Interviewer: A tryptophan sits among the arginines and lysines of this site on the Mrr-like N-terminal domain-containing restriction system protein from Lactobacillaceae. The binder is a 69-residue miniprotein.

Target: MFDYTTATRDQKEEFLQDKILICLQATKQPMTNAQIREYLLKHVDELPANVTKLTTSKKGSVYSDFQIRVNMSITSLYKGGLVDHPKRGVTELTQLGKSINLNTGRKHMHKLIVEGWQK

Starting binder: MKKLTKEEKLLLLRRIIGFVEDSRRNNEPIPPELISELKSFVKSLGKEEVDNDKESILKKAKELLKKLQ

Predicted complex (target, then binder):
Amino acid sequence: MFDYTTATRDQKEEFLQDKILICLQATKQPMTNAQIREYLLKHVDELPANVTKLTTSKKGSVYSDFQIRVNMSITSLYKGGLVDHPKRGVTELTQLGKSINLNTGRKHMHKLIVEGWQK
Amino acid sequence: MKKLTKEEKLLLLRRIIGFVEDSRRNNEPIPPELISELKSFVKSLGKEEVDNDKESILKKAKELLKKLQ
Repeated sequence: MFDYTTATRDQKEEFLQDKILICLQATKQPMTNAQIREYLLKHVDELPANVTKLTTSKKGSVYSDFQIRVNMSITSLYKGGLVDHPKRGVTELTQLGKSINLNTGRKHMHKLIVEGWQK
Repeated sequence: MKKLTKEEKLLLLRRIIGFVEDSRRNNEPIPPELISELKSFVKSLGKEEVDNDKESILKKAKELLKKLQ
């Protein structure tokens, strides 16, 4: 079982990329970033109970690390052509994102993401 | 102490730029530490001789920093 607590930042983001894709495929509708986070907290058992613990930055800004990891993961999916933003604050699958089966297409998804970041 | 190569700096810069642009588009928070990293990479790479493609990335980063003020 994936140990989210001890995972590196990159491992957390890769794990969340998969779970966000599944979320959007299951709900079949556009979702806000907050709605995506709420879905993950409800359905992803690997997330620890305190995953939304708030952090205060050195400059006084308050945010959760989980929020940032989810946001980075959404950006990676966007860079890979797997999601789009039909309007501000909303994320939905592209046709390509709908076509991915993570049981067989995980390597293909990672390749798309890596190539997308190089643009 | 390990120094980042020029190519490693450019890759990280691309990731920071992409994240910041997407976060601004979606009205999501940007950790101030990432803004500090962006400034540091721009300064470090601006001292090196770079080709046209790398200059394009630096120009985009500088423009983004202006918008973040």

How do they meet?

Designer: Every structure and binding change here is a computational prediction, not an observation. The binder's first helix runs from the target's Trp117 past Met72 to His85. Its next loop and second helix lie by the target's Tyr63 and Lys59.

Interviewer: Is there any binding benefit from the binder swaps Arg14Asn, Phe19Tyr and Asp22Glu?

Designer: None; they're a predicted liability. Originally Arg14 hydrogen-bonds to the target's Gln118 backbone, Phe19 rests on its Asn71 and Met72, and Asp22 bonds to its Thr75 and His85. The variant has no reliable placement, and no single swap can be blamed.

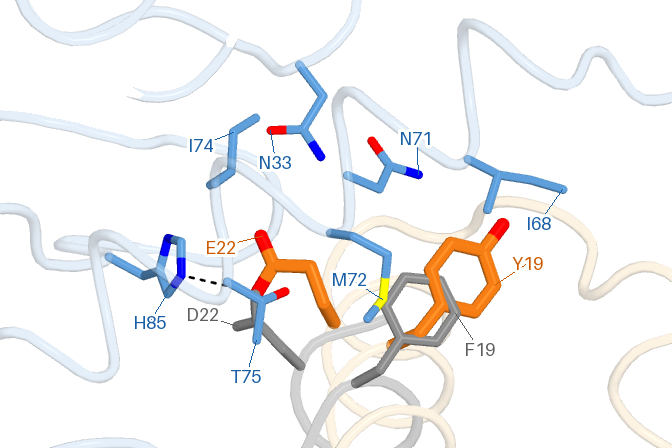
Phe19Tyr and Asp22Glu, with old side chains gray, new ones orange, and target residues including Met72, Thr75 and His85 blue. Each close-up shows one of several predicted models, with close polar atoms joined by dashes; only those that persist from model to model count as bonds in the text.

Interviewer: How do Arg14Val, Glu28Leu and Pro32Ala stack up against the start?

Designer: Behind it in predicted binding, with an uncertain position. Leucine cannot reproduce Glu28's hydrogen bonds to the target's Asn33, Gln67 and Asn71, which may contribute.

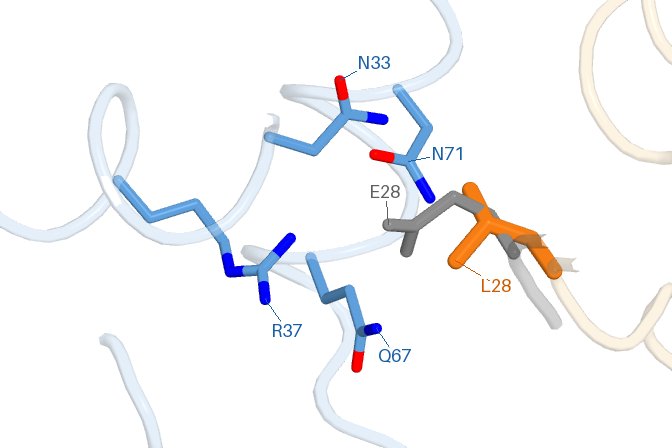
Glu28Leu, overlaid on the earlier pose, near target Asn33, Gln67 and Asn71.

Interviewer: Is the Pro32Asp variant a stronger binder?

Designer: Yes, far stronger in the model, so it becomes the incumbent, the design that further swaps build on. Proline lies against the target's Ser57, Lys59 and Ser61; aspartate meets Ser57 and Lys58, hydrogen-bonding to the latter's backbone. A short acidic side chain probably suits this lysine-bearing loop. The backbone of binder Leu68 and Gln69 also bonds to target Lys59, though binder Glu33 loses its bond to target Tyr63.

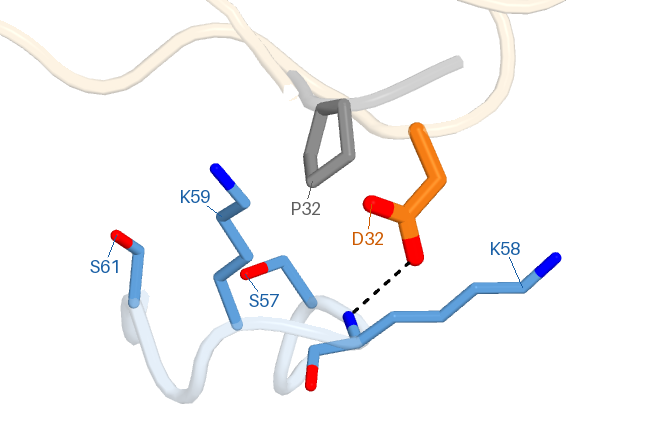
Pro32Asp beside target Ser57, Lys58 and Lys59.

Interviewer: Do Arg25Lys and Asn26Asp tighten or loosen the modelled complex?

Designer: They loosen it greatly, leaving no dependable pose. In the incumbent, Arg25's backbone bonds to target Arg88, and Asn26 to the backbone of target Gly89. This round cannot separate the swaps.

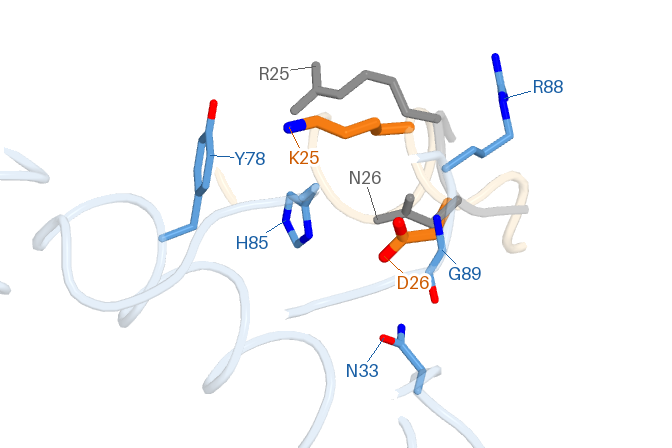
Arg25Lys and Asn26Asp, overlaid on the earlier pose, near target Arg88 and Gly89.

Interviewer: What happens to binding with Arg14Ser, Asn26Gln and Pro29Val?

Designer: It's predicted to go down. Ser14, like the arginine, only grazes target Trp117. Gln26 keeps the bond to target Gly89, while Val29 holds target Tyr63 but loses Gln67. Binder Glu28 also loses its bond to that glutamine, so the binder's loop may fit less well.

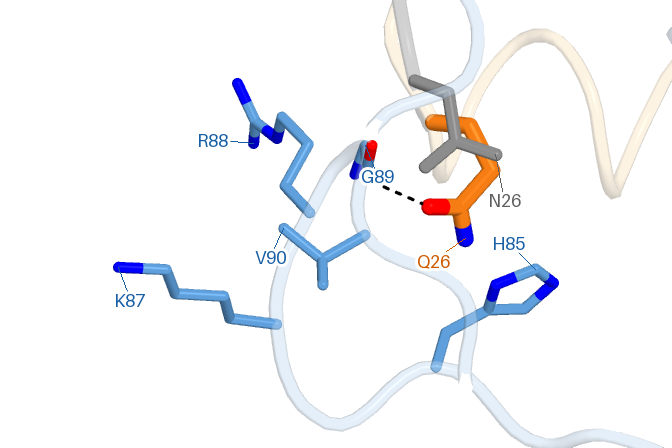
Asn26Gln beside target His85 and Gly89.

Interviewer: Should I expect Phe19Gln to leave binding intact, or change it?

Designer: Expect a large change for the worse. Phenylalanine covers the target's Ile68, Asn71 and Met72; glutamine keeps only Met72. This largely nonpolar patch seems to need the ring's broad surface.

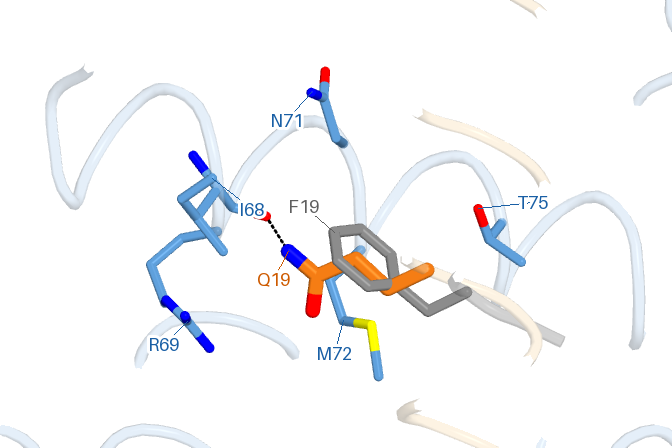
Phe19Gln beside target Ile68, Asn71 and Met72.

Interviewer: Any benefit from Leu11Tyr with Glu33Tyr?

Designer: Yes, a predicted benefit, and both join the incumbent. Tyr11 settles against the target's Trp117 and Gln118, which leucine only brushes. Position 33 trades a faint touch on target Tyr63 for a hydrogen bond to target Arg69. Tyrosine's longer reach could help at either position.

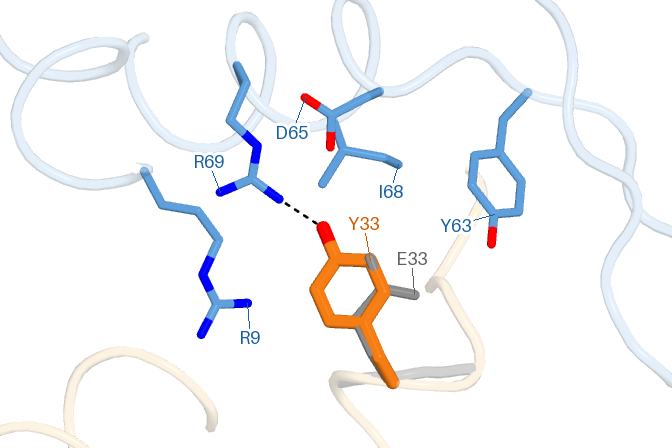
Glu33Tyr beside target Tyr63, Asp65 and Arg69.

Interviewer: How does Leu34Ile compare with that incumbent?

Designer: Behind it in computed binding. Both side chains merely skim target Arg9, but the binder's tail loses its bonds to target Lys59. Isoleucine branches closer to the backbone and may disturb the helix.

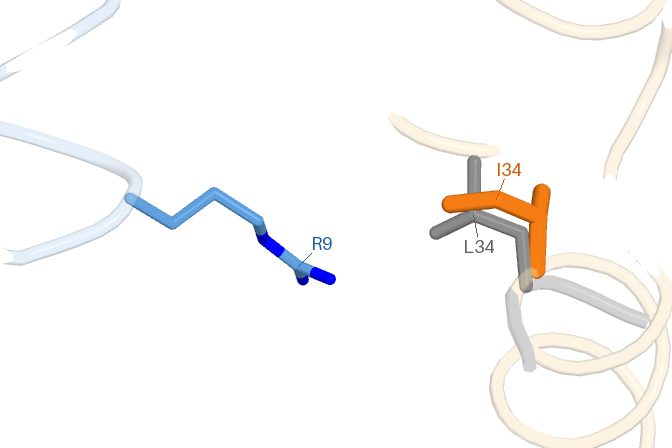
Leu34Ile beside target Arg9.

Interviewer: Do Arg14Glu, Arg15Leu and Arg25Asp make a stronger binder?

Designer: No, a far weaker one by prediction, with no settled placement. Leucine cannot form Arg15's salt bridges to the target's Asp10 and Glu13, and the helix turns much more negative. Either change could matter.

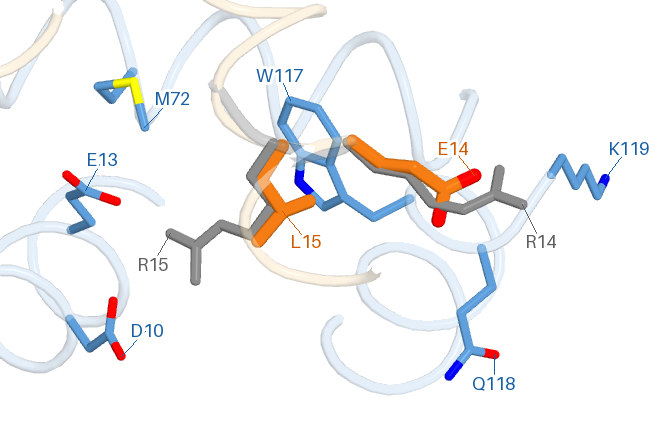
Arg14Glu and Arg15Leu, overlaid on the earlier pose, near target Asp10, Glu13 and Trp117.

Interviewer: Does Glu37Gln tighten or loosen the complex?

Designer: It loosens the modelled complex sharply, and the pose becomes uncertain. Glu37 forms a salt bridge with target Arg9. Glutamine is similar in size but neutral, which suggests that the charge is what counts.

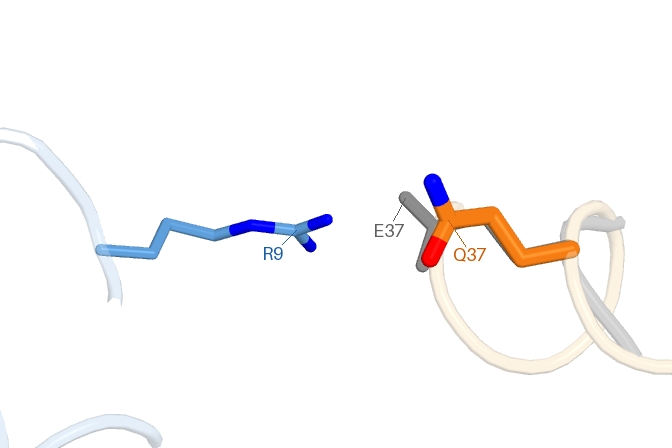
Glu37Gln, overlaid on the earlier pose, near target Arg9.

Interviewer: What happens with Arg14Glu alone?

Designer: Predicted binding drops steeply, with no trustworthy pose. Arg14 only brushes the target's Trp117 and Gln118, so contacts don't explain it. Charge reversal may act over a longer range.

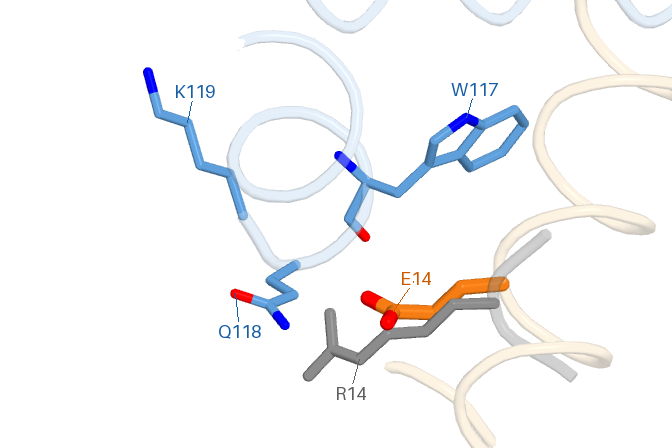
Arg14Glu beside target Trp117, Gln118 and Lys119.

Interviewer: Should Tyr11Gln, Asp22Lys and Pro29Val leave binding intact?

Designer: Expect it to get much worse. The original residues touch the target's Trp117, Thr75 and Tyr63, respectively. The variant cannot be placed reliably, so which change matters most is unclear.

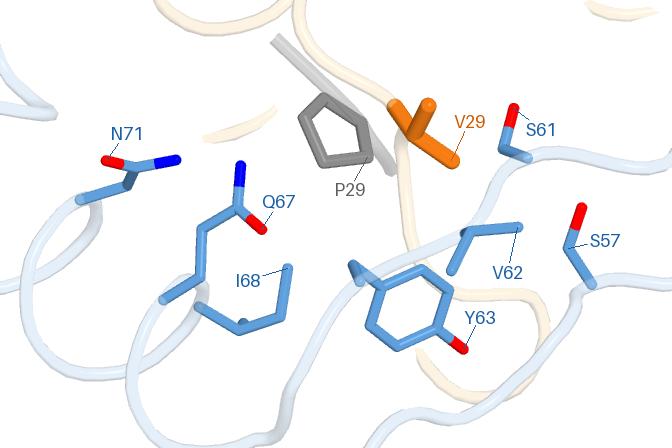
Pro29Val, overlaid on the earlier pose, near target Tyr63 and Gln67.

Interviewer: Any benefit from Glu28Arg, Asp32Asn and Leu34Gln?

Designer: None; they're a severe predicted liability, with the pose unresolved. They remove the acids that bond to the target's Asn33, Gln67, Asn71 and Lys58 backbone, a plausible cause, though Leu34Gln could contribute.

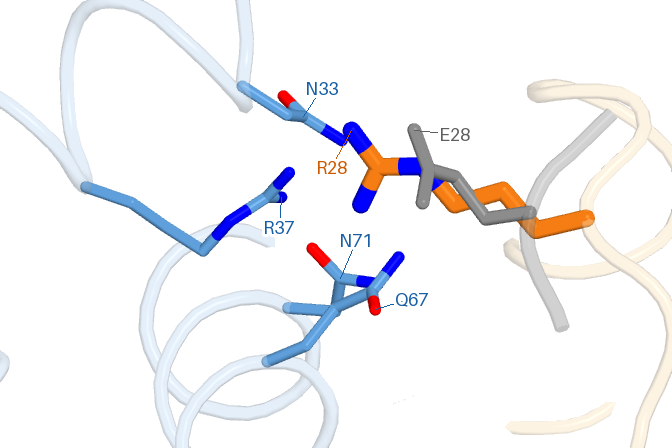
Glu28Arg, overlaid on the earlier pose, near target Asn33, Arg37 and Gln67.

Interviewer: How do Tyr11Arg, Asp32Glu and Glu37Arg stack up?

Designer: Far behind the incumbent in the model. Neither arginine finds a stable partner, so Tyr11's contact with target Trp117 and Glu37's bridge to target Arg9 disappear. Glu32 pairs with target Lys59, but the binder shifts and its Arg15 loses target Asp10. A new salt bridge needn't mean a net gain.

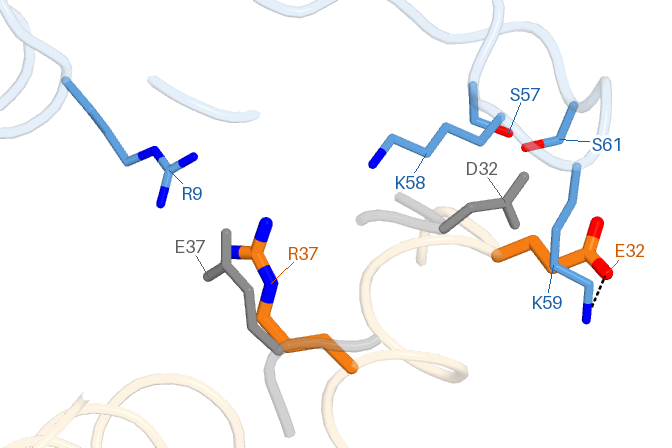
Asp32Glu and Glu37Arg with target Arg9, Lys58 and Lys59.

Interviewer: Do Leu12Gln, Leu13Ala and Asn26Asp give a stronger binder?

Designer: Yes, stronger by prediction, and all three carry forward. Positions 12 and 13 have no lasting target contact before or after, and Asp26 keeps the bond to target Gly89, so contacts don't explain the gain. Aspartate being tolerated here casts suspicion on Arg25Lys in the earlier round, although the surrounding sequence differs.

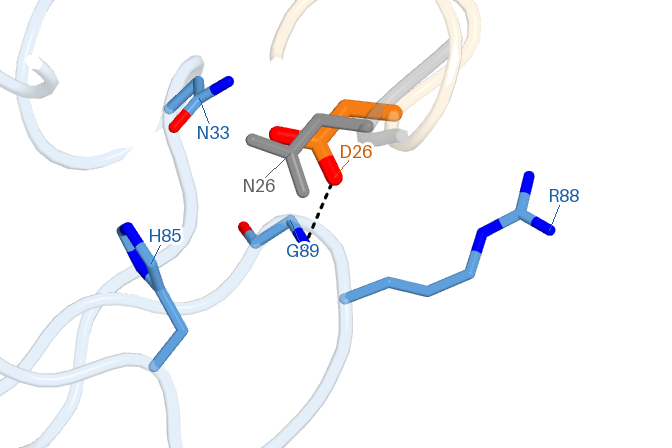
Asn26Asp beside target Arg88 and Gly89.

Interviewer: Do Lys3Gly, Asp22Ala and Asn27Asp tighten or loosen things?

Designer: Neither; modelled binding is about level, and the incumbent stays. Position 3 makes no regular contact, and position 27 still grazes target Arg88. Alanine gives up Asp22's hydrogen bond to target Thr75, suggesting that bond is dispensable.

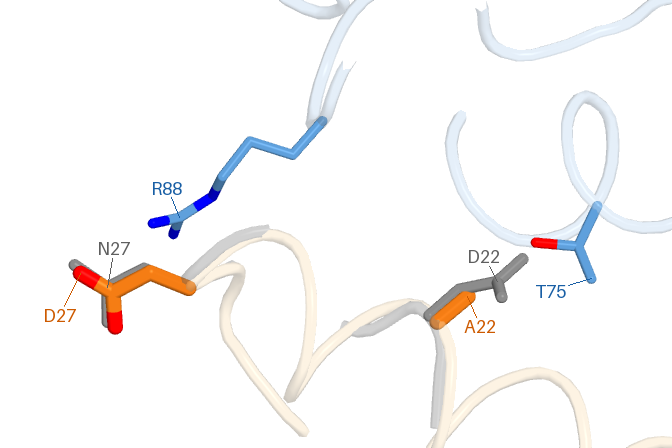
Asp22Ala and Asn27Asp with target Thr75 and Arg88.

Interviewer: What happens with Glu28Tyr and Pro29Tyr?

Designer: Computed binding falls a long way. Position 28 trades bonds to the target's Gln67 and Asn71 for its Asn33, while Tyr29 keeps target Tyr63 but exchanges Gln67 for Ser61. Binder Asp32 loses target Ser57 and Lys58, perhaps displaced by the added bulk.

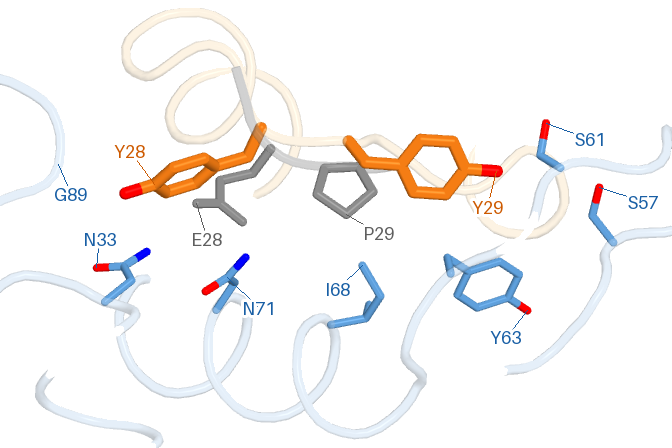
Glu28Tyr and Pro29Tyr beside target Asn33, Ser61 and Tyr63.

Interviewer: Should I expect Ser36Asp to leave binding intact, or change it?

Designer: Expect it to stay roughly intact. Neither residue engages the target consistently, and the incumbent keeps its serine.

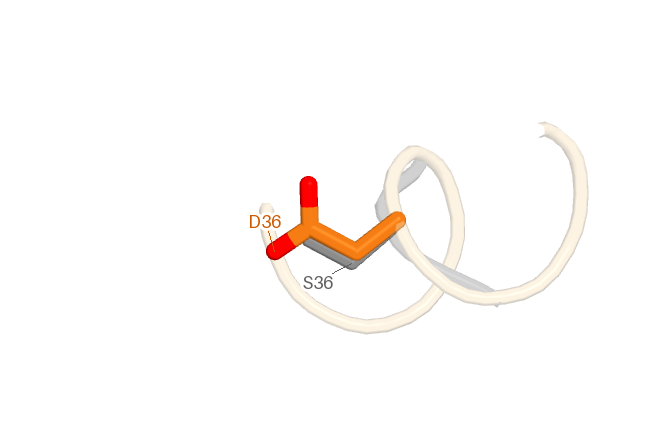
Ser36Asp, with no target residue close enough to draw.

Interviewer: Any benefit from Tyr11Arg, Arg15Ser and Glu37Ser?

Designer: None; they're a major predicted liability, without a credible pose. They remove the ring lying against the target's Val114, Trp117 and Gln118, plus the charges paired with its Asp10, Glu13 and Arg9. Those losses probably compound.

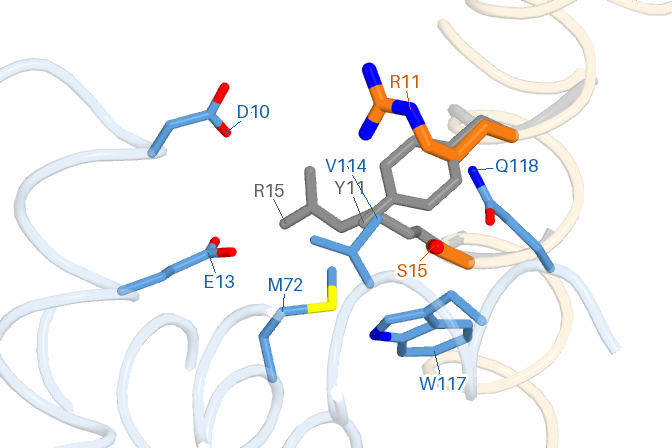
Tyr11Arg and Arg15Ser, overlaid on the earlier pose, near target Asp10, Glu13 and Trp117.

Interviewer: Which design comes out best?

Designer: The one carrying Leu11Tyr, Leu12Gln, Leu13Ala, Asn26Asp, Pro32Asp and Glu33Tyr. It is predicted to bind far better than the start, with a confidently modelled interface.

Final binder: MKKLTKEEKLYQARRIIGFVEDSRRDNEPIPDYLISELKSFVKSLGKEEVDNDKESILKKAKELLKKLQ

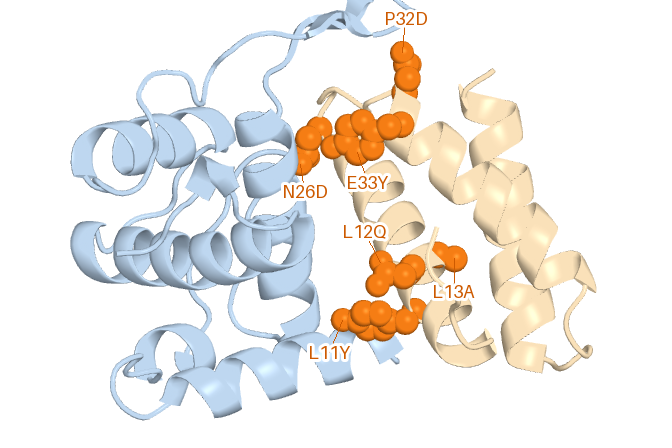
The final complex, with the target pale blue, the binder pale orange and side chains that differ from the start as orange spheres.

Interviewer: So what does this target want from a binder?

Designer: Single swaps give the clearest evidence. The predictions favor an aromatic ring at binder position 19 against target Ile68 and Met72, a short acid at 32 by target Lys58, and a negative charge at 37 facing target Arg9. They also favor keeping the binder's Arg14 and Leu34, despite their modest contacts.

Grouped swaps lend weaker support to binder Tyr11 against target Trp117, Arg15 opposite target Asp10 and Glu13, and Tyr33 bonding to target Asp65 and Arg69. The same goes for binder Glu28 and Pro29 beside target Gln67. Binder positions 22 and 36 look more forgiving. The predictions argue against neutralizing or reversing the paired charges, putting an acid at 14, or crowding the binder's loop at 28 and 29 with bulky side chains.